# A minibinder against an acidic helix of CutA

We start with a 76-residue minibinder that lays a four-stranded sheet against a helix of its target, the divalent-cation tolerance protein CutA from an unclassified member of the Euryarchaeota. Every structure and binding outcome here is a computational estimate, and none has been measured.

The target: MARQAHIRDLNHPYGDRLNPRKYTSRIMSVVKVTTTLPISWKEFEVGEWAHTFLTEGVVACVQIDKIRSMYYWESRANSEEEWRISITTDISILTQLIQSIESVHPYDTPQIIWSAVNSNENYSKWVKEAIK

The starting binder: ERYAYFLMEDEDGWVFAIRNLDRDARDRRSEEEIARAIRESLPELRRMLRERGRRLRRATPISPRGNSIFARVTVR

Computed backbone of the complex, before any changes:
Amino acid sequence: MARQAHIRDLNHPYGDRLNPRKYTSRIMSVVKVTTTLPISWKEFEVGEWAHTFLTEGVVACVQIDKIRSMYYWESRANSEEEWRISITTDISILTQLIQSIESVHPYDTPQIIWSAVNSNENYSKWVKEAIK
Amino acid sequence: ERYAYFLMEDEDGWVFAIRNLDRDARDRRSEEEIARAIRESLPELRRMLRERGRRLRRATPISPRGNSIFARVTVR
Repeated sequence: MARQAHIRDLNHPYGDRLNPRKYTSRIMSVVKVTTTLPISWKEFEVGEWAHTFLTEGVVACVQIDKIRSMYYWESRANSEEEWRISITTDISILTQLIQSIESVHPYDTPQIIWSAVNSNENYSKWVKEAIK
Repeated sequence: ERYAYFLMEDEDGWVFAIRNLDRDARDRRSEEEIARAIRESLPELRRMLRERGRRLRRATPISPRGNSIFARVTVR
């Protein structure tokens, strides 16, 4: 969203519907998406899986690390290792990215969560330029 | 057939991946099909290694997954 002047010669003449503070909070194009993969996968399988989204042009960056996941299932506390896949993309391609992840995900009910985030301006520009 | 290529180094060395973009993931692969795909992809593997200052010594098949064939790569 673009900043606008608020008086006729210097600013918008019809009140302040485009408050500069609200511009900053409303322009969150960067989205972080997180999913997980089974620890039984080898690192190279995880890397190749993640690389396909880069090749498709639906992500700017993918980060991969091992995590410990803890949760209740069947009335038992569980603790297991998983691969965490942390993805940075642009809001404009988010739906396509989520659909791509779902179509190739090995779990029946995968965790796929996302949030819009603030970033420094040059980084958000780079993210938008990195997608196709 | 169309292929996408991926090359990475992990703690055990280099791995080369060949994804068949036209293949159904449910199709089984024979050892001959895997070997052929690797042989046909060697020019690209050599190019990718050269970009990283490495030269190919040997590419040995490892277990495939889905539409992707993997090979352990040694360099010289």

Let's walk along the target helix. Its Phe44 meets binder Met8, Val15, Ile62 and Phe70, while its Glu43 touches Met8 and lies near the like charge of binder Asp10. Target Glu45 pairs with binder Arg65. A turn further on, target Glu48 lies against binder Phe6, Ala17 and Phe70, forming a salt bridge with Arg19 and a hydrogen bond with Ser68.

Each trial alters the best binder so far, the incumbent, and is judged against it. Substitutions always refer to the binder.

## Around target Glu48

Trial 1 is Ala17Val/Phe70Met. Ala17 rests against target Glu48, and Phe70 spans target Phe44, Glu45 and Glu48. The pair is expected to hurt badly, and the variant has no reliable placement on the target. Valine may crowd a tight spot, or methionine may be a poor replacement for a flat ring.

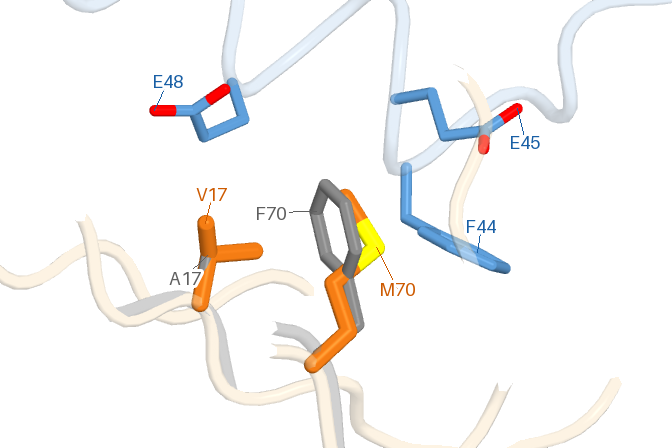
Ala17Val/Phe70Met is overlaid on the earlier pose near target Phe44, Glu45 and Glu48, with old side chains gray, new ones orange and target residues blue. These views use one predicted model apiece and draw its polar contacts as dashes; some don't hold up in repeat predictions, and the text doesn't count them.

Trial 2 is Asp24Pro/Leu42Ile/Ser63Lys/Ser68Arg. Only Ser68 has a steady partner, through its hydrogen bond to target Glu48. This set is expected to help, and it becomes the incumbent. Arg68 now lies along Glu48 and forms a salt bridge with it, while the other new residues make no lasting contact. That charge pairing is the likeliest explanation, though it isn't tested alone.

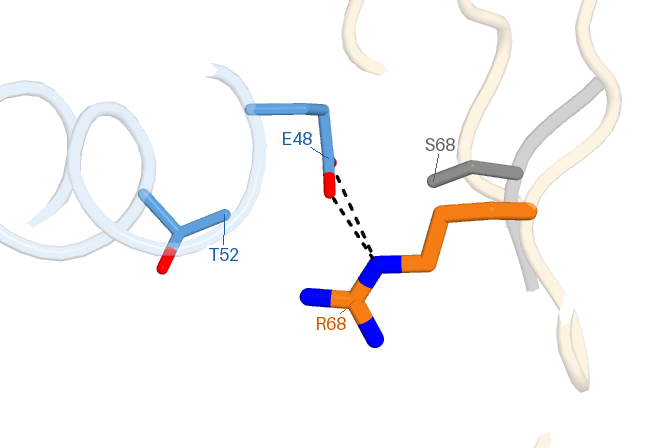
Ser68Arg is shown with target Glu48 and Thr52.

Trial 3 makes one substitution, Phe6Glu, where the ring covers target Gly47, Glu48 and His51. We expect it to hurt severely, and no dependable complex emerges. Glycine leaves an open patch on a helix that a broad ring can fill. Glutamate probably loses that fit, and it also brings negative charge toward Glu48.

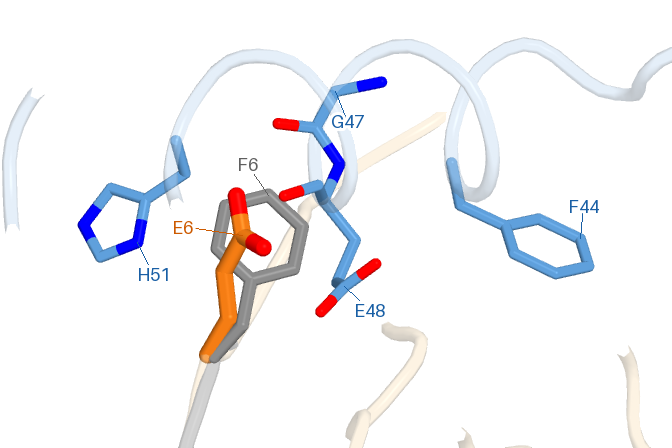
Phe6Glu is overlaid on the earlier pose beside target Gly47, Glu48 and His51.

In trial 4 we have Val15Ile/Arg19Tyr/Ile62Asn/Arg72Lys. Val15 and Ile62 sit against target Phe44, which Arg72 grazes, and Arg19 bridges to target Glu48 and touches Thr52. The combination is expected to hurt greatly, leaving the binder's position uncertain. Tyrosine cannot supply the salt bridge, and asparagine is a polar neighbor for a phenyl ring, so either could contribute.

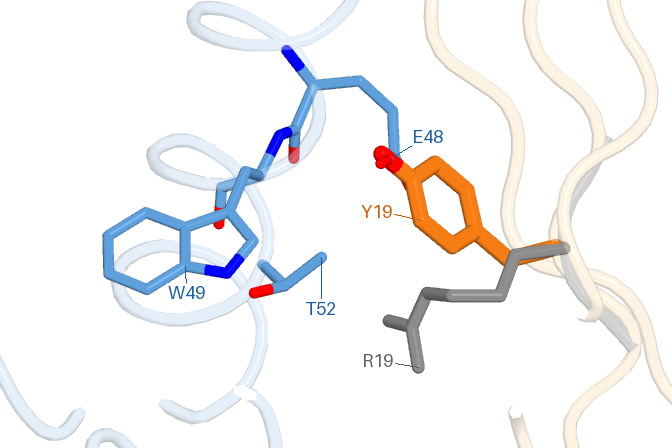
Arg19Tyr is overlaid on the earlier pose with target Glu48, Trp49 and Thr52.

Trial 5 is Phe6Met/Asp10Met/Arg19Ile/Arg72Gly. Phe6 and Arg19 both engage target Glu48, while Asp10 brushes target Glu43 and Phe44, and Arg72 brushes Phe44. This is expected to hurt a great deal, with no trustworthy contacts to inspect. Plausibly, the new greasy side chains cannot replace a ring's shape and an arginine's charge.

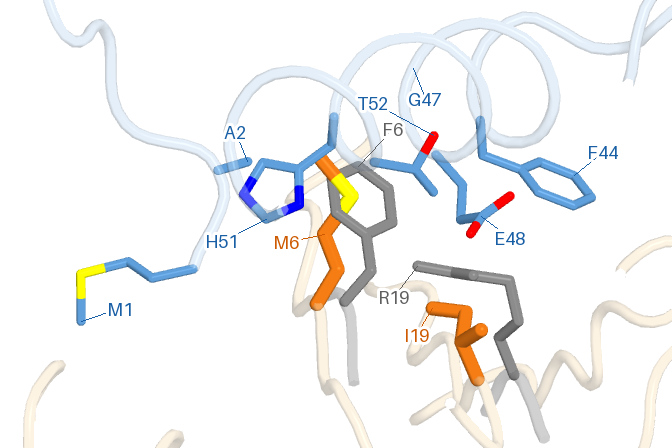
Phe6Met and Arg19Ile appear with target residues including Gly47, Glu48, His51 and Thr52.

Trial 6, Phe6His/Asp10Glu/Arg19Asn/Arg68Glu, changes the ring over target Gly47, the aspartate near target Glu43, and the arginines paired with target Glu48. It is expected to hurt sharply, and the binder finds no convincing position. Glu48 would lose its positive partners and face another acid, a likely part of the penalty.

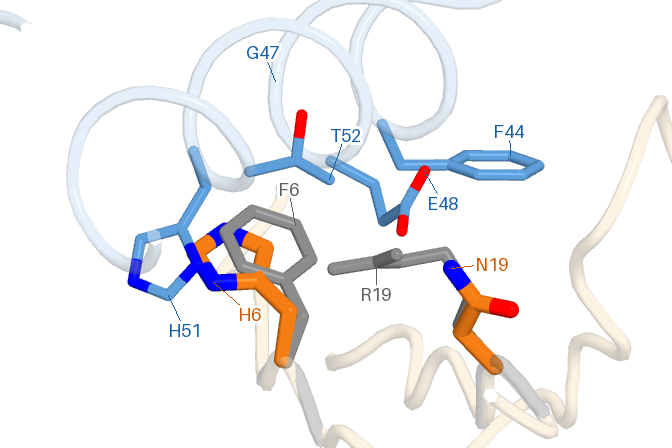
Phe6His and Arg19Asn are overlaid on the earlier pose near target Gly47, Glu48, His51 and Thr52.

## The binder's loops and first strand

Trial 7 is Arg28Pro, at a loop position with no regular partner on the target. The substitution is expected to hurt. Proline makes no steady contact either, so the contacts don't explain the result, though a restricted loop backbone might.

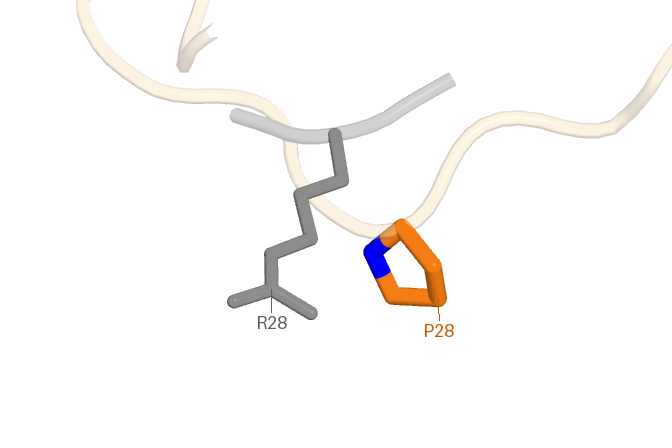
Arg28Pro is shown with the old binder overlaid on the new pose and no target residue close enough to draw.

Trial 8, Phe6Asn, returns to the ring over target Gly47, Glu48 and His51. It is expected to hurt heavily, and the complex cannot be modelled with confidence. Asparagine is neutral, so repulsion alone can't account for what we see at this position. Losing the broad nonpolar ring would explain both this result and the glutamate's.

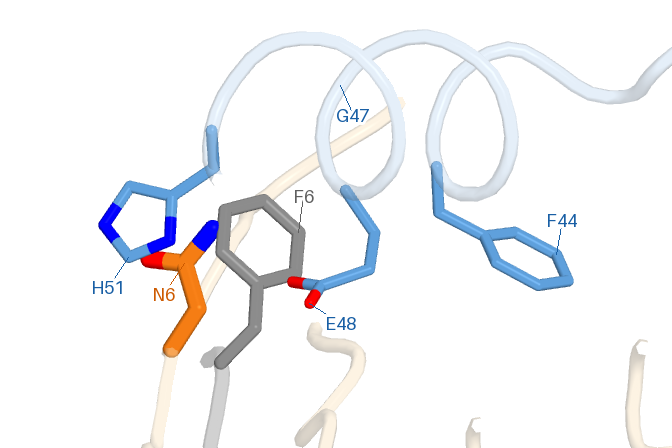
Phe6Asn is shown with target Phe44, Gly47, Glu48 and His51.

Trial 9 is Asp12Glu/Leu45Ala/Thr60Arg/Ile69Val, at positions that don't consistently touch the target. Together they are expected to help, and all four join the incumbent. The new residues also lack steady contacts, so the interface offers no direct explanation. An effect on the binder's own fold is possible.

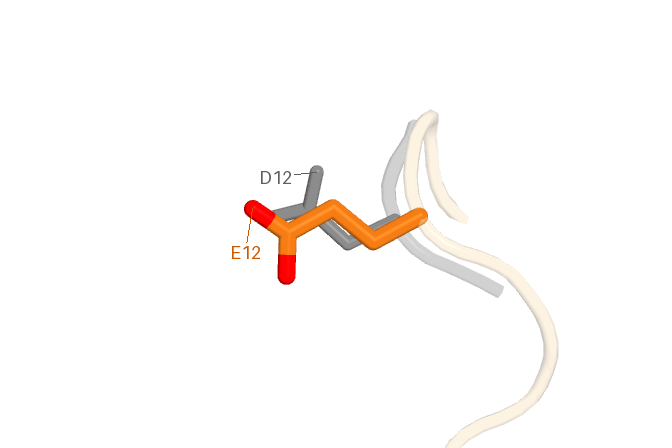
Asp12Glu is shown with no target residue in drawing range.

## Around target Trp41, Phe44 and Glu45

Trial 10 brings Tyr5Thr/Phe6Thr/Arg65Leu/Phe70Ile. Tyr5 skims target His51, Phe6 and Phe70 lie on the target helix, and Arg65 rests on target Trp41 while pairing with Glu45. We expect this to hurt badly, and no clear binding arrangement is predicted. Aromatic surface and a salt bridge go at once, so we can't divide the blame.

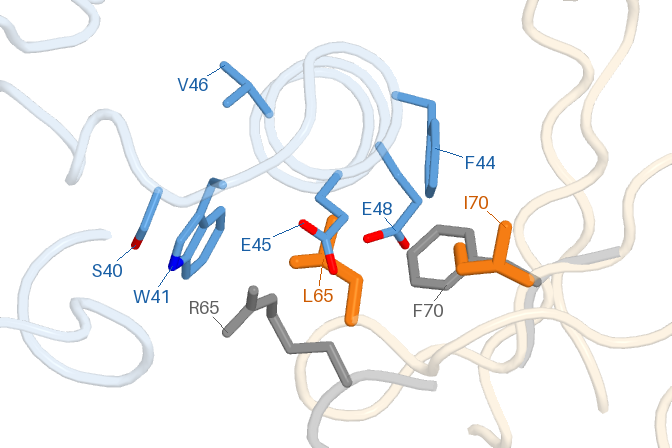
Arg65Leu and Phe70Ile are overlaid on the earlier pose near target Trp41, Phe44, Glu45 and Glu48.

Trial 11 is Val15Ala/Arg65Glu. Val15 touches target Phe44, and Arg65 engages target Trp41 and Glu45. The pair is expected to hurt greatly. Ala15 still reaches Phe44, but Glu65 loses Trp41 and puts a negative charge beside Glu45. Elsewhere, binder Asp10 settles against target Glu43, and binder Glu12 and Lys63 bridge to target Lys42 and Glu45, respectively. Those gains apparently cannot offset the charge reversal, the smaller side chain at 15, or both.

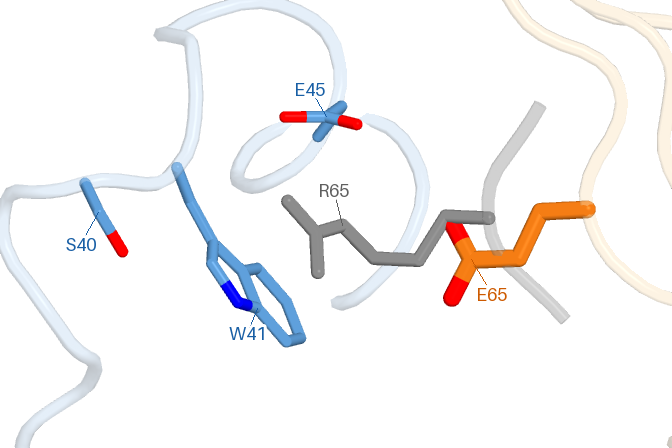
Arg65Glu is shown with target Ser40, Trp41 and Glu45.

Trial 12 is Val15Ile/Ala25Gly/Arg65Ala/Arg72Pro. Val15 and Arg65 have the partners we just saw, while Ala25 and Arg72 only graze target Val104 and Phe44, respectively. This set is expected to hurt severely, with the binder's placement unresolved. Alanine cannot pair with target Glu45, and proline may disrupt the fourth strand.

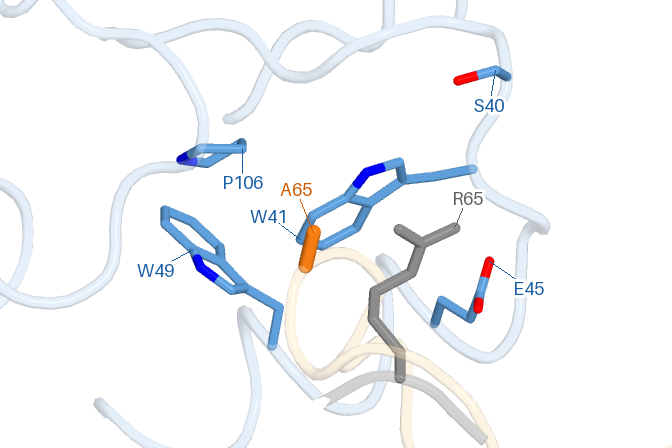
Arg65Ala is overlaid on the earlier pose near target residues including Trp41 and Glu45.

Trial 13, Phe6His/Asp10Phe, replaces the ring over target Gly47 and the aspartate at the fringe of target Glu43 and Phe44. It is expected to hurt a great deal. His6 touches target Glu48 and His51 and hydrogen-bonds to Glu48, but leaves Gly47, while Phe10 lies against Glu43 and Phe44. Binder Met8 shifts from Glu43 to Gly47, and binder Arg19 loses target Thr52. A phenyl ring added elsewhere seems not to replace the one at position 6, and it could be disruptive itself.

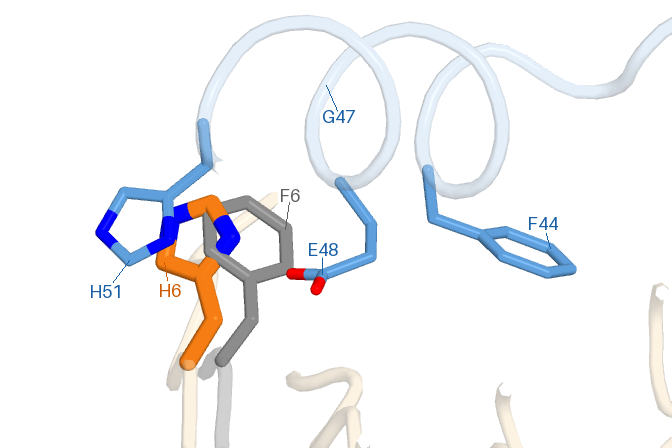
Phe6His is shown with target Phe44, Gly47, Glu48 and His51.

Trial 14 is Asp10Met/Val15Met. Asp10 lightly touches target Glu43 and Phe44, and Val15 sits directly against Phe44. The methionines are expected to hurt heavily, and neither can be placed reliably at the interface. Perhaps the space around Phe44 suits valine's particular size, although position 15 has changed only alongside others.

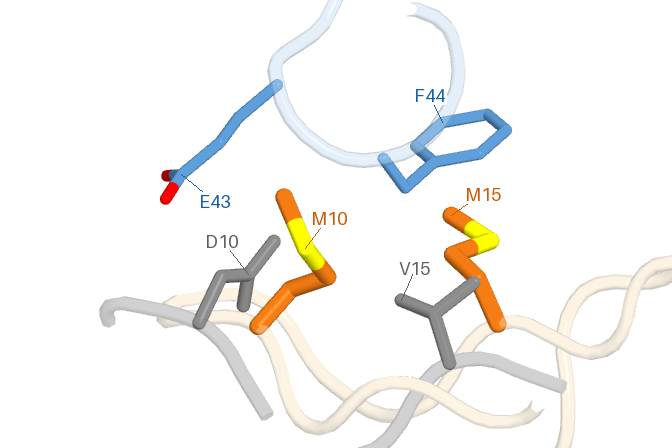
Asp10Met/Val15Met is shown with target Glu43 and Phe44.

## The first and third strands and their surroundings

Trial 15 is Arg29Leu/Arg58Ala, in a loop and the third strand, where neither arginine keeps a target contact. The pair is expected to help and is carried forward. Neither replacement gains a partner, so the reason is unclear. Notice, though, that a binder can shed positive charge and still improve its prediction against an acidic site.

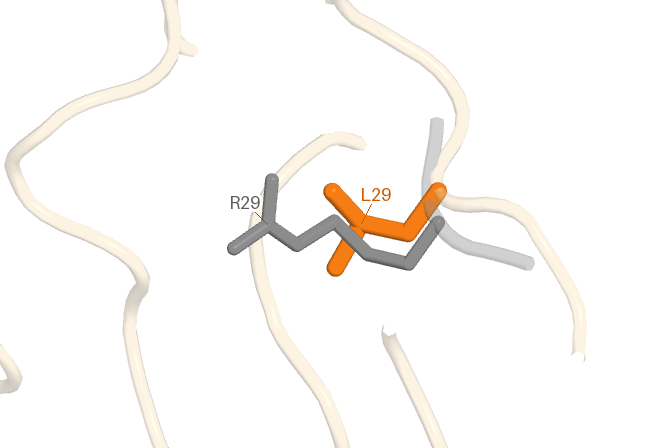
Arg29Leu is shown with no target residue near enough to draw.

Trial 16 is Phe6Ser/Met8Asn. Phe6 covers target Gly47, Glu48 and His51, and Met8 lies on target Glu43 and Phe44. We expect the change to hurt sharply. Ser6 keeps only His51, while Asn8 touches Phe44 and Glu48 and hydrogen-bonds to the Glu48 backbone. That bond is probably poor compensation for the nonpolar surface lost.

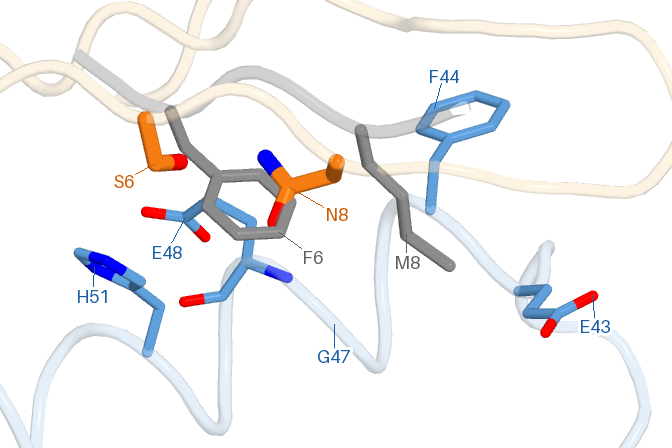
Phe6Ser/Met8Asn is shown with target Glu43, Phe44, Gly47, Glu48 and His51.

Trial 17 is Pro64Ile, at a third-strand position with no persistent target contact. It is expected to help and gives us a new incumbent. Ile64 has no steady partner either, but its neighbor Lys63 now lies against target Phe44 and Glu45 and forms a salt bridge with Glu45. Binder Arg65 fits less closely against Glu45 while keeping its salt bridge. Removing proline may free the strand to position the lysine.

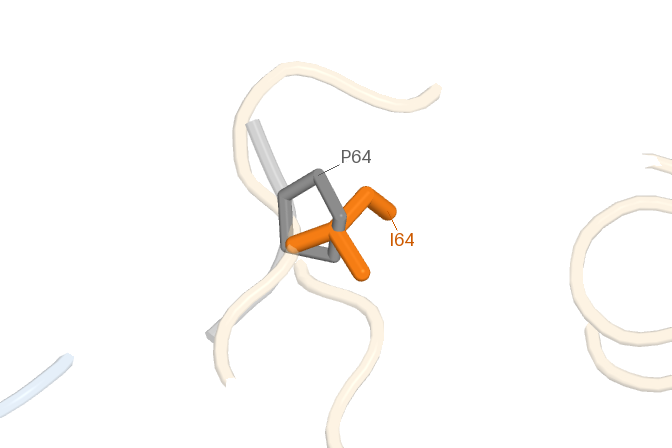
Pro64Ile is shown with no target residue close enough to include.

## The whole interface

That incumbent is the best design overall, with predicted binding far better than the start's. It carries Asp12Glu/Asp24Pro/Arg29Leu/Leu42Ile/Leu45Ala/Arg58Ala/Thr60Arg/Ser63Lys/Pro64Ile/Ser68Arg/Ile69Val.

The final binder: ERYAYFLMEDEEGWVFAIRNLDRPARDRLSEEEIARAIRESIPEARRMLRERGRRLRAARPIKIRGNRVFARVTVR

Its interface is confidently predicted and retains the original nonpolar core. Binder Arg65 now bridges to target Glu48 as well as Glu45, and binder Arg26 hydrogen-bonds to the backbone of target His105.

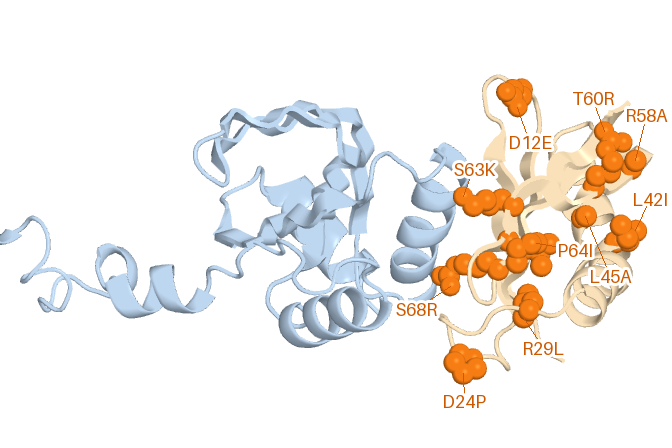
The final complex shows the target in pale blue and the binder in pale orange, with side chains that differ from the start as orange spheres.

So what does this target want? The predictions favor a broad nonpolar ring at binder position 6, over target Gly47, Glu48 and His51, a preference supported by single substitutions. They also favor keeping binder Met8, Val15, Ile62 and Phe70 around target Phe44, with a small Ala17 by Glu48, though that evidence comes from combined changes.

Around this core, they favor long, positive side chains: binder Arg19, Arg65 and Arg68 for target Glu48, and Lys63 and Arg65 for target Glu45. They disfavor acids facing those glutamates, polar replacements in the core, and proline at binder position 28. The predicted gains come from preserving the core while adjusting its charged rim and the scaffold behind it.